Fitting a minibinder to a clostridial protein domain

The target surface covered by this binder consists mostly of loops, flanked by helices, with aromatic and other nonpolar side chains scattered among polar groups. It belongs to the large polyvalent protein associated domain-containing protein from Clostridia.

Target sequence: MKIKIYQISTEKDKRNLLFMGFEFTQRHGGVDPTEYELVFEGEVEAKHLETVYYIFNTSSEMPAGYRGRSLSVSDVVVTEDGAFFCDSFGFTKLLEEFNVREGV

Starting binder, 89 residues long: SMSYLIELVLEIIKSILVLARPYPEINKENIEDKKEKLRELLKKMSKEEIEIVLEEIKKIKEKEKSPAALELLAEIKEIAEEALKEKEQ

A model of the two together, with the target as the first chain:
């Protein structure tokens, strides 16, 4: 599948939401794409998001061009089917658009 | 009521313990990143808040059955105890 992976930038994490679950994030203002940065864009051999999690937590199998931390809770995976928040157990589909604007 | 810093610490501990599940060896970097965040949060806490965290860790340990999770809890407790020592200076 073709994916993009976004992670909260430590410099932008004013709310301390890096590594926090979806419910906690929603109680504290929700997912804010401006706090995120793109760490991967490409195609991976995966049919399910759980396989994506596995790929990006196995350092010997990390795809070329990956620039981030191991895929973890608070990260967002964007596929052709939508944006998916990596929760403590599995993924939660975001109901609002997740658009990270690339800086100049 | 529980302070916001305590809520952050308990949430990060929860996210560490989830990684003790079926593939603990593949999650090593993920766990270390979260431990570093844990240390950062603990530095901002008062002595009294860290003592509350240590009590919550004890409650979690009493319910935990997984050997891998118990090992991580011991490491988490050690991190919190180091932070407590730093408050006693």
């Amino acid at each position: 599948m073709k994916i993009k992976i976004y992670q909260i930038s430590t410099e932008k994490d004013k709310r301390n939401l890096l590594f926090m679950g979806f419910e906690f994030t929603q109680r504290h203002g929700g997912v804010d794409p401006t706090e995120y940065e793109l760490v991967f864009e490409g195609e991976v051999e995966a049919k399910h998001l759980e396989t994506v999690y596995y790929i990006f937590n196995t350092s010997s199998e990390m795809p070329a061009g990956y620039r981030g931390r191991s895929l973890s809770v608070s990260d967002v995976v964007v596929t052709e089917d939508g944006a998916f928040f990596c929760d403590s157990f599995g993924f939660t589909k975001l109901l609002e658009e997740f658009n990270v604007r690339e800086g100049v | 009521s529980m302070s916001y810093l305590i809520e952050l610490v308990l949430e990060i501990i929860k996210s560490i313990l989830v990684l003790a599940r079926p593939y603990p060896e593949i999650n090593k970097e993920n766990i270390e990143d979260k431990k570093e965040k844990l240390r950062e949060l603990l530095k901002k806490m008062s002595k009294e808040e860290i003592e509350i965290v240590l009590e919550e860790i004890k409650k979690i340990k009493e319910k935990e059955k997984s050997p891998a999770a118990l090992e991580l809890l011991a490491e988490i407790k050690e991190i919190a105890e180091e932070a407590l020592k730093e408050k006693e200076q």

The binder meets this surface with its first two helices and the loop between them. Every structure and every effect on binding described here is computed, not measured. Each variant is made from, and compared with, the working design, meaning the best one so far. Residues belong to the binder unless identified as the target's.

Q: I26, in the connecting loop, rests against target Y54. Does I26L leave binding intact?

A: Yes, predicted binding is essentially untouched, and the replacement is not adopted. Leucine touches target Y54 and N57, while E29 trades its hydrogen bond to target S70 for contact with target S59. Either nonpolar isomer seems to suit this spot.

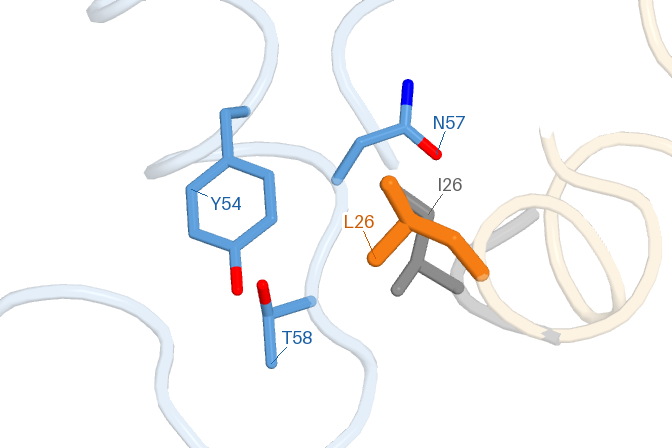
I26L beside target Y54, N57 and T58, with the old side chain gray, the new one orange and target residues blue. Dashes in these pictures mark polar contacts in a single prediction; the description keeps to bonds found in a majority of the models.

Q: K34, in helix 2, lies against target F19 and hydrogen-bonds to target S72. Is K34L harmful or helpful?

A: Neither, according to the prediction, so K34 stays. Leucine keeps the contact with target F19 but cannot make the hydrogen bond. The binder shifts, gaining a bond from S15 to the backbone of target F19 and losing some packing elsewhere, changes that may offset one another.

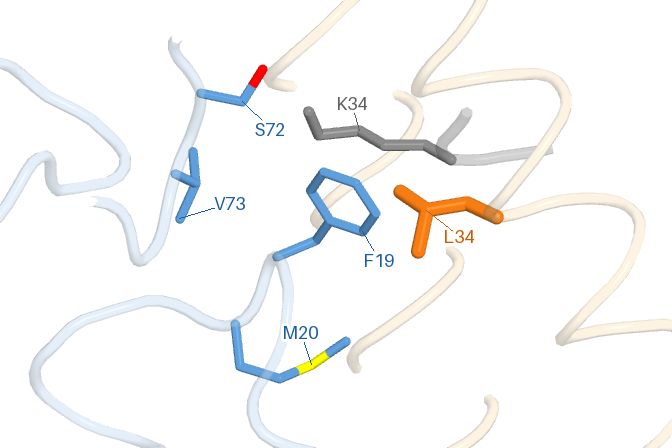
K34L with target F19, M20, S72 and V73.

Q: Y4, in helix 1, hydrogen-bonds to the backbone of target R15 and leans on target H28. Does Y4E undermine what the working design already does well?

A: Yes, it undermines predicted binding and is dropped. The binder can no longer be placed reliably on the target. Glutamate probably cannot stand in for a ring that both packs and holds out a hydrogen-bond donor.

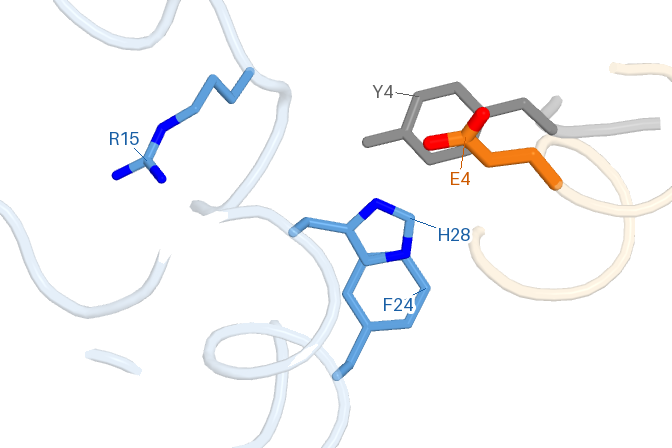
Y4E with target R15, F24 and H28.

Q: R21, late in helix 1, touches target F89. Does R21H leave binding intact?

A: Yes, and it improves predicted binding, so H21 enters the working design. Histidine makes no lasting contact with the target, and the contacts do not explain the gain.

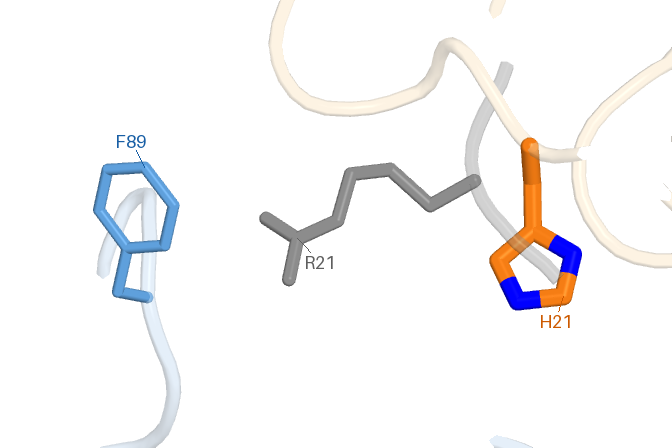
R21H with target F89.

Q: Y4 still sits against target H28, bonded to the backbone of target R15. Is Y4V harmful or helpful?

A: Very harmful, the prediction suggests, and Y4 is retained. No dependable bound arrangement emerges. Since neither a charged nor a small nonpolar side chain serves here, tyrosine's reach, ring and hydroxyl probably matter in some combination.

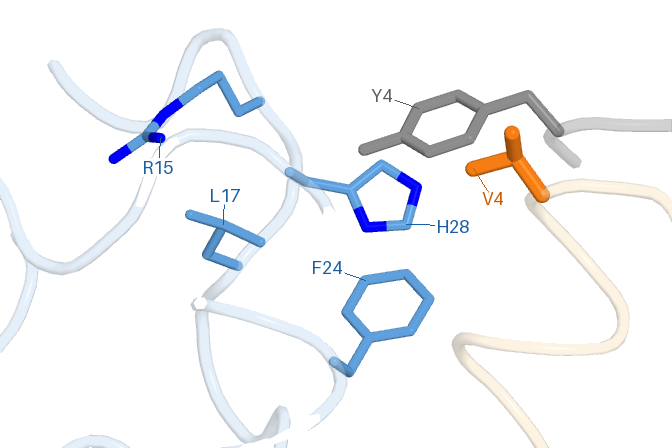
Y4V with target R15, L17, F24 and H28.

Q: E11, in helix 1, lies across target M20 and F24 and hydrogen-bonds to the backbone of target G21. E25, in the loop, has no regular partner, and D33, in helix 2, touches target F19. Do E11L, E25Q and D33T undermine the working design?

A: Yes, predicted binding suffers greatly, and all three are discarded. The binder's position becomes uncertain. Leucine cannot make the side-chain hydrogen bond of E11, a plausible cause, although the other replacements may contribute.

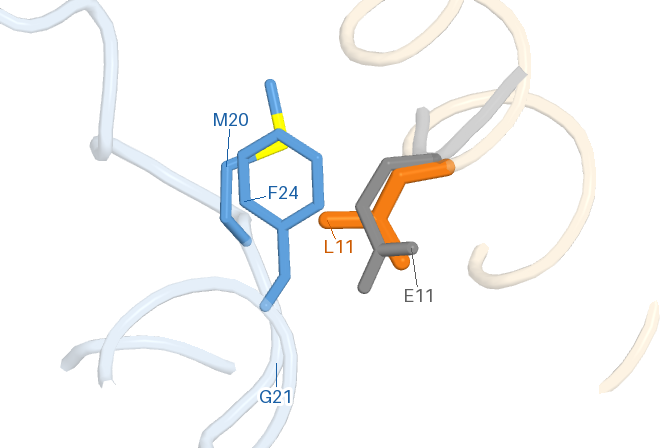
E11L, overlaid on the earlier design's pose, with target M20, G21 and F24.

Q: L8, in helix 1, nestles among target N16, M20 and F24. Does L8H leave binding intact?

A: No, it impairs predicted binding, so L8 stays. Histidine keeps those neighbours, reaches target H28 and bonds to the backbone of target R15. Helix 2 gains some contacts but loses hydrogen bonds to target S70 and L71. The added contacts may not repay the cost of burying a polar ring in a largely oily patch.

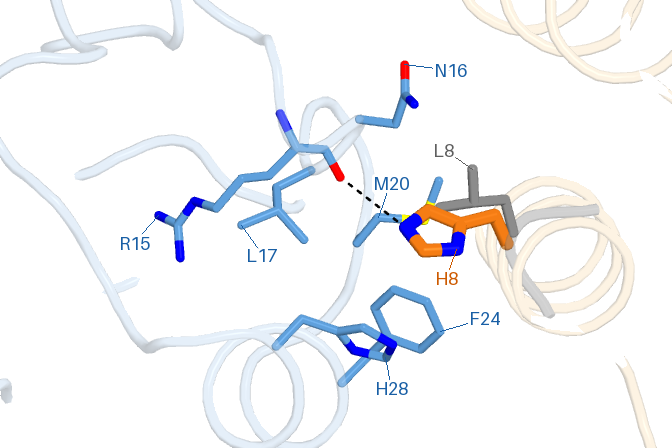
L8H with target R15, N16, M20, F24 and H28.

Q: S15, in helix 1, only grazes target F19 and V73. Is S15V harmful or helpful?

A: Very helpful, by the computed result, and V15 is carried forward. Valine settles against target V73, and K37 gains a hydrogen bond to target N16. A compact nonpolar side chain probably fills a hydrophobic space that serine leaves loose.

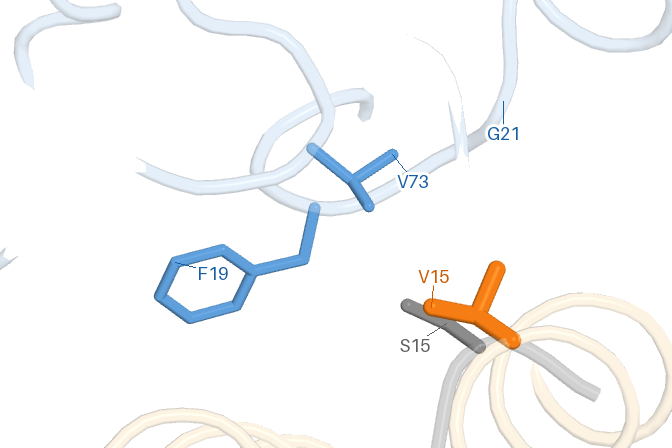
S15V with target F19, G21 and V73.

Q: In helix 1, V18 touches target S88 and P22 has no consistent target contact. In helix 2, D33 rests on target F19. Do V18D, P22R and D33R undermine the working design?

A: No, they are predicted to build on it, and all three are kept. D18 adds a hydrogen bond to target S88. R22 forms a salt bridge with target E50 and lies against target F89, while R33 spans target F19 and R69. Arginine's long stem and charged tip plausibly suit these mixed surfaces, but no single replacement can be credited.

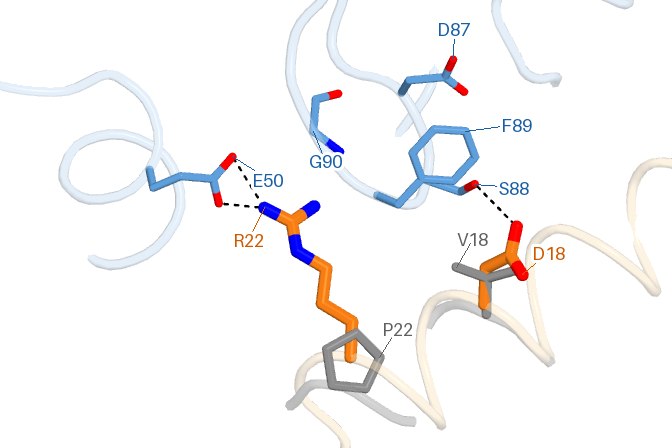
V18D and P22R with target E50, S88 and F89.

Q: S1 at the chain's start, H21 in helix 1 and L42 in helix 2 all lack a stable target contact. Do S1N, H21R and L42I leave binding intact?

A: Yes, modelled binding is about the same, and none is adopted. The new residues do not engage the target either. Restoring arginine at 21 has no evident cost in this combination, so the earlier advantage of histidine may depend on its surroundings.

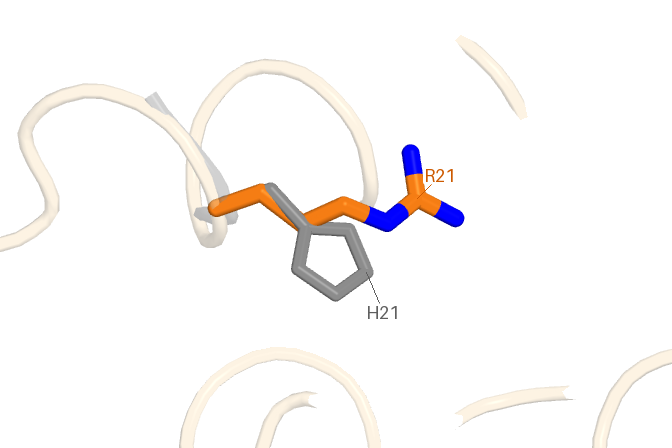
H21R, with no target residue near enough to draw.

Q: L42 has no regular partner on the target. Is L42I alone harmful or helpful?

A: Neither, as modelled, and L42 remains. Isoleucine also stays off the target, although K37 picks up a bond to the backbone of target N16. A conservative swap outside the interface probably has little to act on.

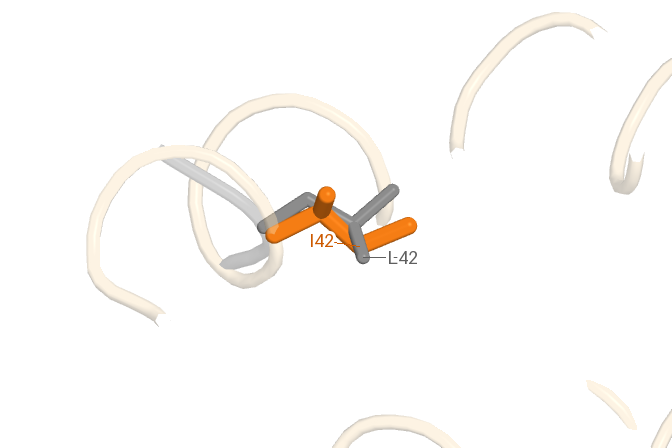
L42I, with no target residue within drawing range.

Q: E11 contacts target M20, G21 and F24, and V15 sits against target V73. N30, in helix 2, hydrogen-bonds to target N57, S72 and the L71 backbone. Do E11D, V15Y and N30T undermine the working design?

A: Yes, severely in the prediction, and they are set aside. The complex has no trustworthy arrangement. Aspartate and threonine may fall short of the old hydrogen-bond partners, and tyrosine may overfill the space that suits valine, but these effects cannot be separated.

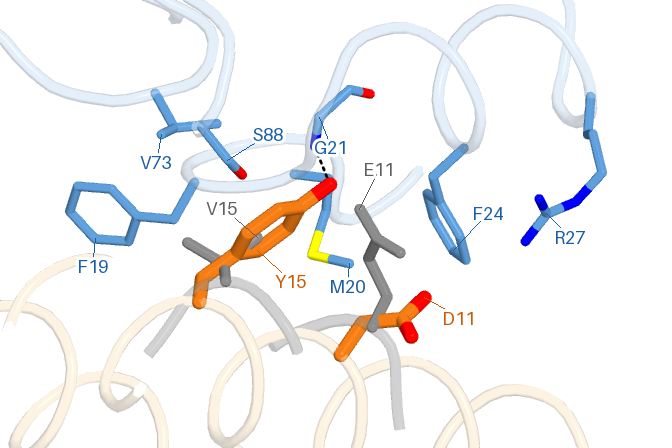
V15Y and E11D with target F19, M20, G21, F24 and V73.

Q: R22 pairs with target E50 and touches target F89. In helix 2, K37 bonds to target N16 and lies on target F19, while L41 just brushes target N16 and M20. Do R22L, K37N and L41Y leave binding intact?

A: No, they sharply impair predicted binding and are not kept. Where the binder would sit is unclear. Leucine cannot form the salt bridge, asparagine lacks lysine's reach, and tyrosine adds bulk, so any of them could be responsible.

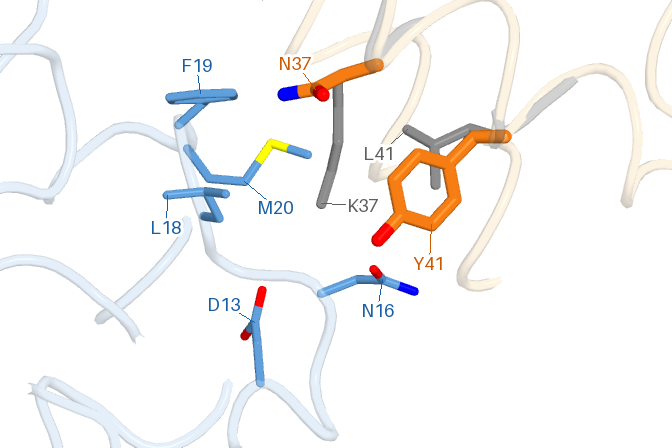
K37N and L41Y, overlaid on the earlier design's pose, with target D13, N16, F19 and M20.

Q: I12, in helix 1, touches target F19 and M20. I26 meets target Y53, Y54 and T58, and K34 contacts target F19 and S72. Are I12G, I26L and K34I harmful or helpful together?

A: Helpful, the prediction indicates, and all three join the working design. G12 scarcely reaches target M20, L26 rests on target Y53, Y54 and N57, and I34 covers target F19 without the bond to target S72. K37 moves off target F19 onto target N16 and M20. Removing bulk at 12 may let its neighbours repack. I26L alone makes little difference in the starting design, and the source of this gain remains unresolved.

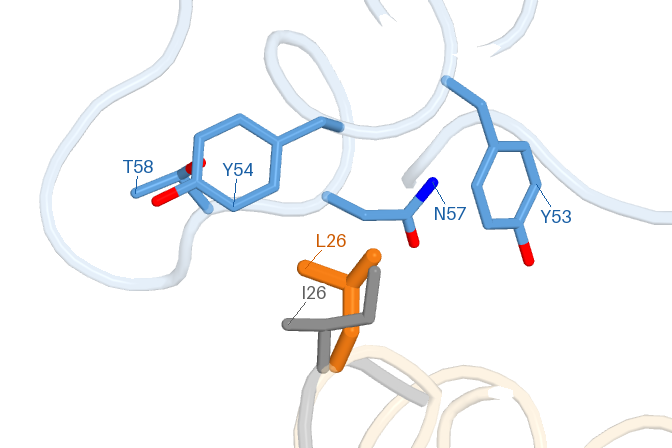
I26L with target Y53, Y54, N57 and T58.

Q: E29, early in helix 2, hydrogen-bonds to target S70. Does E29M undermine the working design?

A: No, it keeps pace in predicted binding, though E29 stays. Methionine finds no lasting partner, while N30 gains a hydrogen bond to target Y53. The bond to target S70 seems either minor or replaceable.

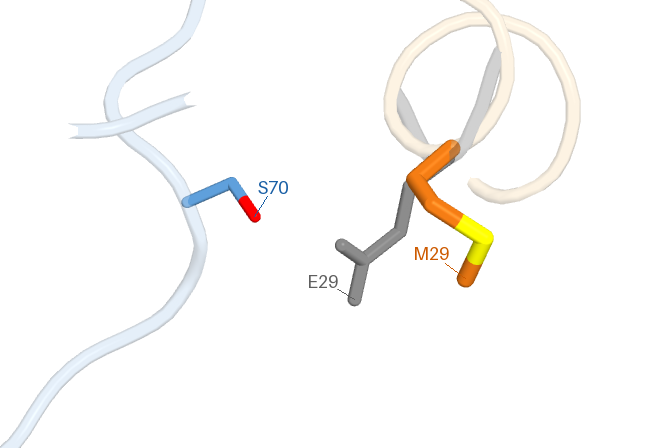
E29M with target S70.

Q: L8 sits among target N16, M20 and F24, D18 bonds to target S88, and E29 bonds to target S70. Do L8E, D18S and E29F leave binding intact?

A: No, predicted binding is far poorer, and the variant is dropped. E8 retains only target N16, S18 hardly reaches target S88, and F29 touches target S59. E7 also loses contact with target F24. A charge in the oily patch at 8 is a likely contributor, consistent with L8H, though it is not tested alone.

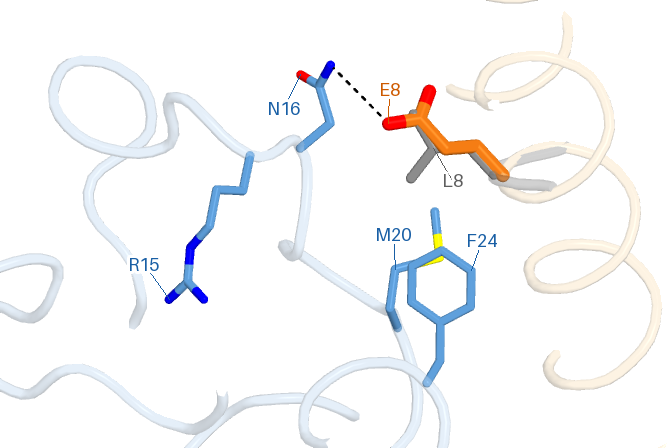
L8E with target R15, N16, M20 and F24.

Q: E11 lies on target M20 and F24 and bonds to the target G21 backbone. D18 bonds to target S88, and R33 spans target F19 and R69. Are E11K, D18E and R33A harmful or helpful?

A: Very harmful, as computed, and none is kept. K11 and E18 preserve the packing but lose the hydrogen bonds, and A33 touches only target F19. E7, N27 and K37 also lose contacts. Precise polar geometry probably matters, though the blame cannot be assigned to one replacement.

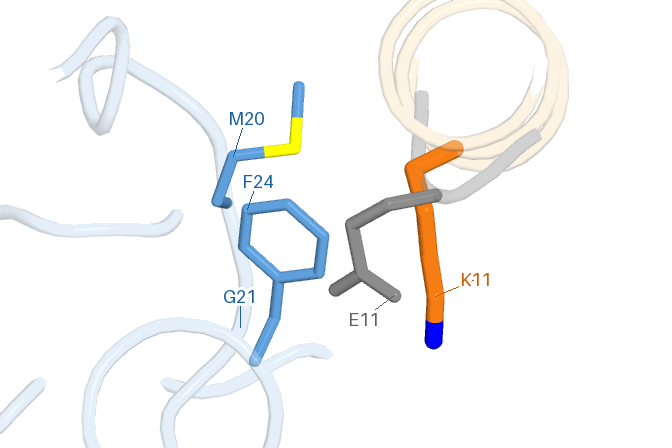
E11K with target M20, G21 and F24.

The best design overall carries I12G, S15V, V18D, R21H, P22R, I26L, D33R and K34I. It is predicted to bind far better than the starting design, with a confidently modelled interface.

Final sequence: SMSYLIELVLEGIKVILDLAHRYPELNKENIERIKEKLRELLKKMSKEEIEIVLEEIKKIKEKEKSPAALELLAEIKEIAEEALKEKEQ

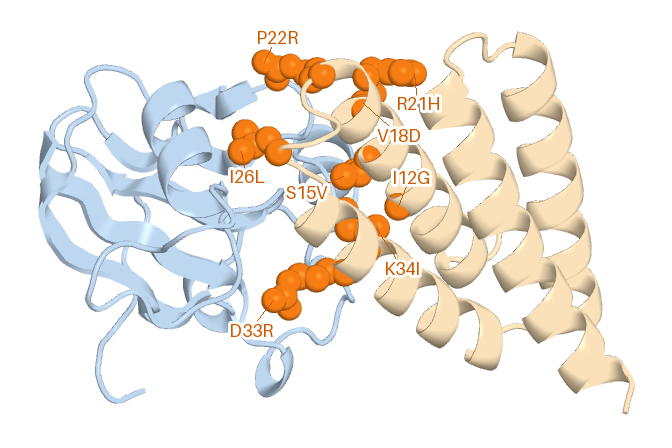
The whole final complex, with the target pale blue, the binder pale orange and side chains that differ from the start as orange spheres.

Along helix 1, the predictions favor tyrosine at 4 to reach the target R15 backbone, leucine at 8 against target M20 and F24, and a compact nonpolar residue such as valine at 15 against target V73. Single replacements support these choices, along with an unexplained benefit from histidine at 21. Combined replacements point less directly to glutamate at 11 for the target G21 backbone, aspartate at 18 for target S88 and arginine at 22 for target E50 and F89.

In the loop and helix 2, the favored design puts a branched nonpolar side chain at 26 against target Y53 and Y54, and asparagine at 30 to bond with target N57 and the L71 backbone. R33 and I34 cover target F19, alongside a small residue at 12, and lysine at 37 reaches the backbone of target N16 and L18. Positions 29 and 42 appear to allow some variation.

The predictions argue against giving up the tyrosine at 4 or putting polar groups at 8. More tentatively, they disfavor a large ring at 15 and changes in length or charge that break the polar contacts at 11, 18, 22, 30 and 37.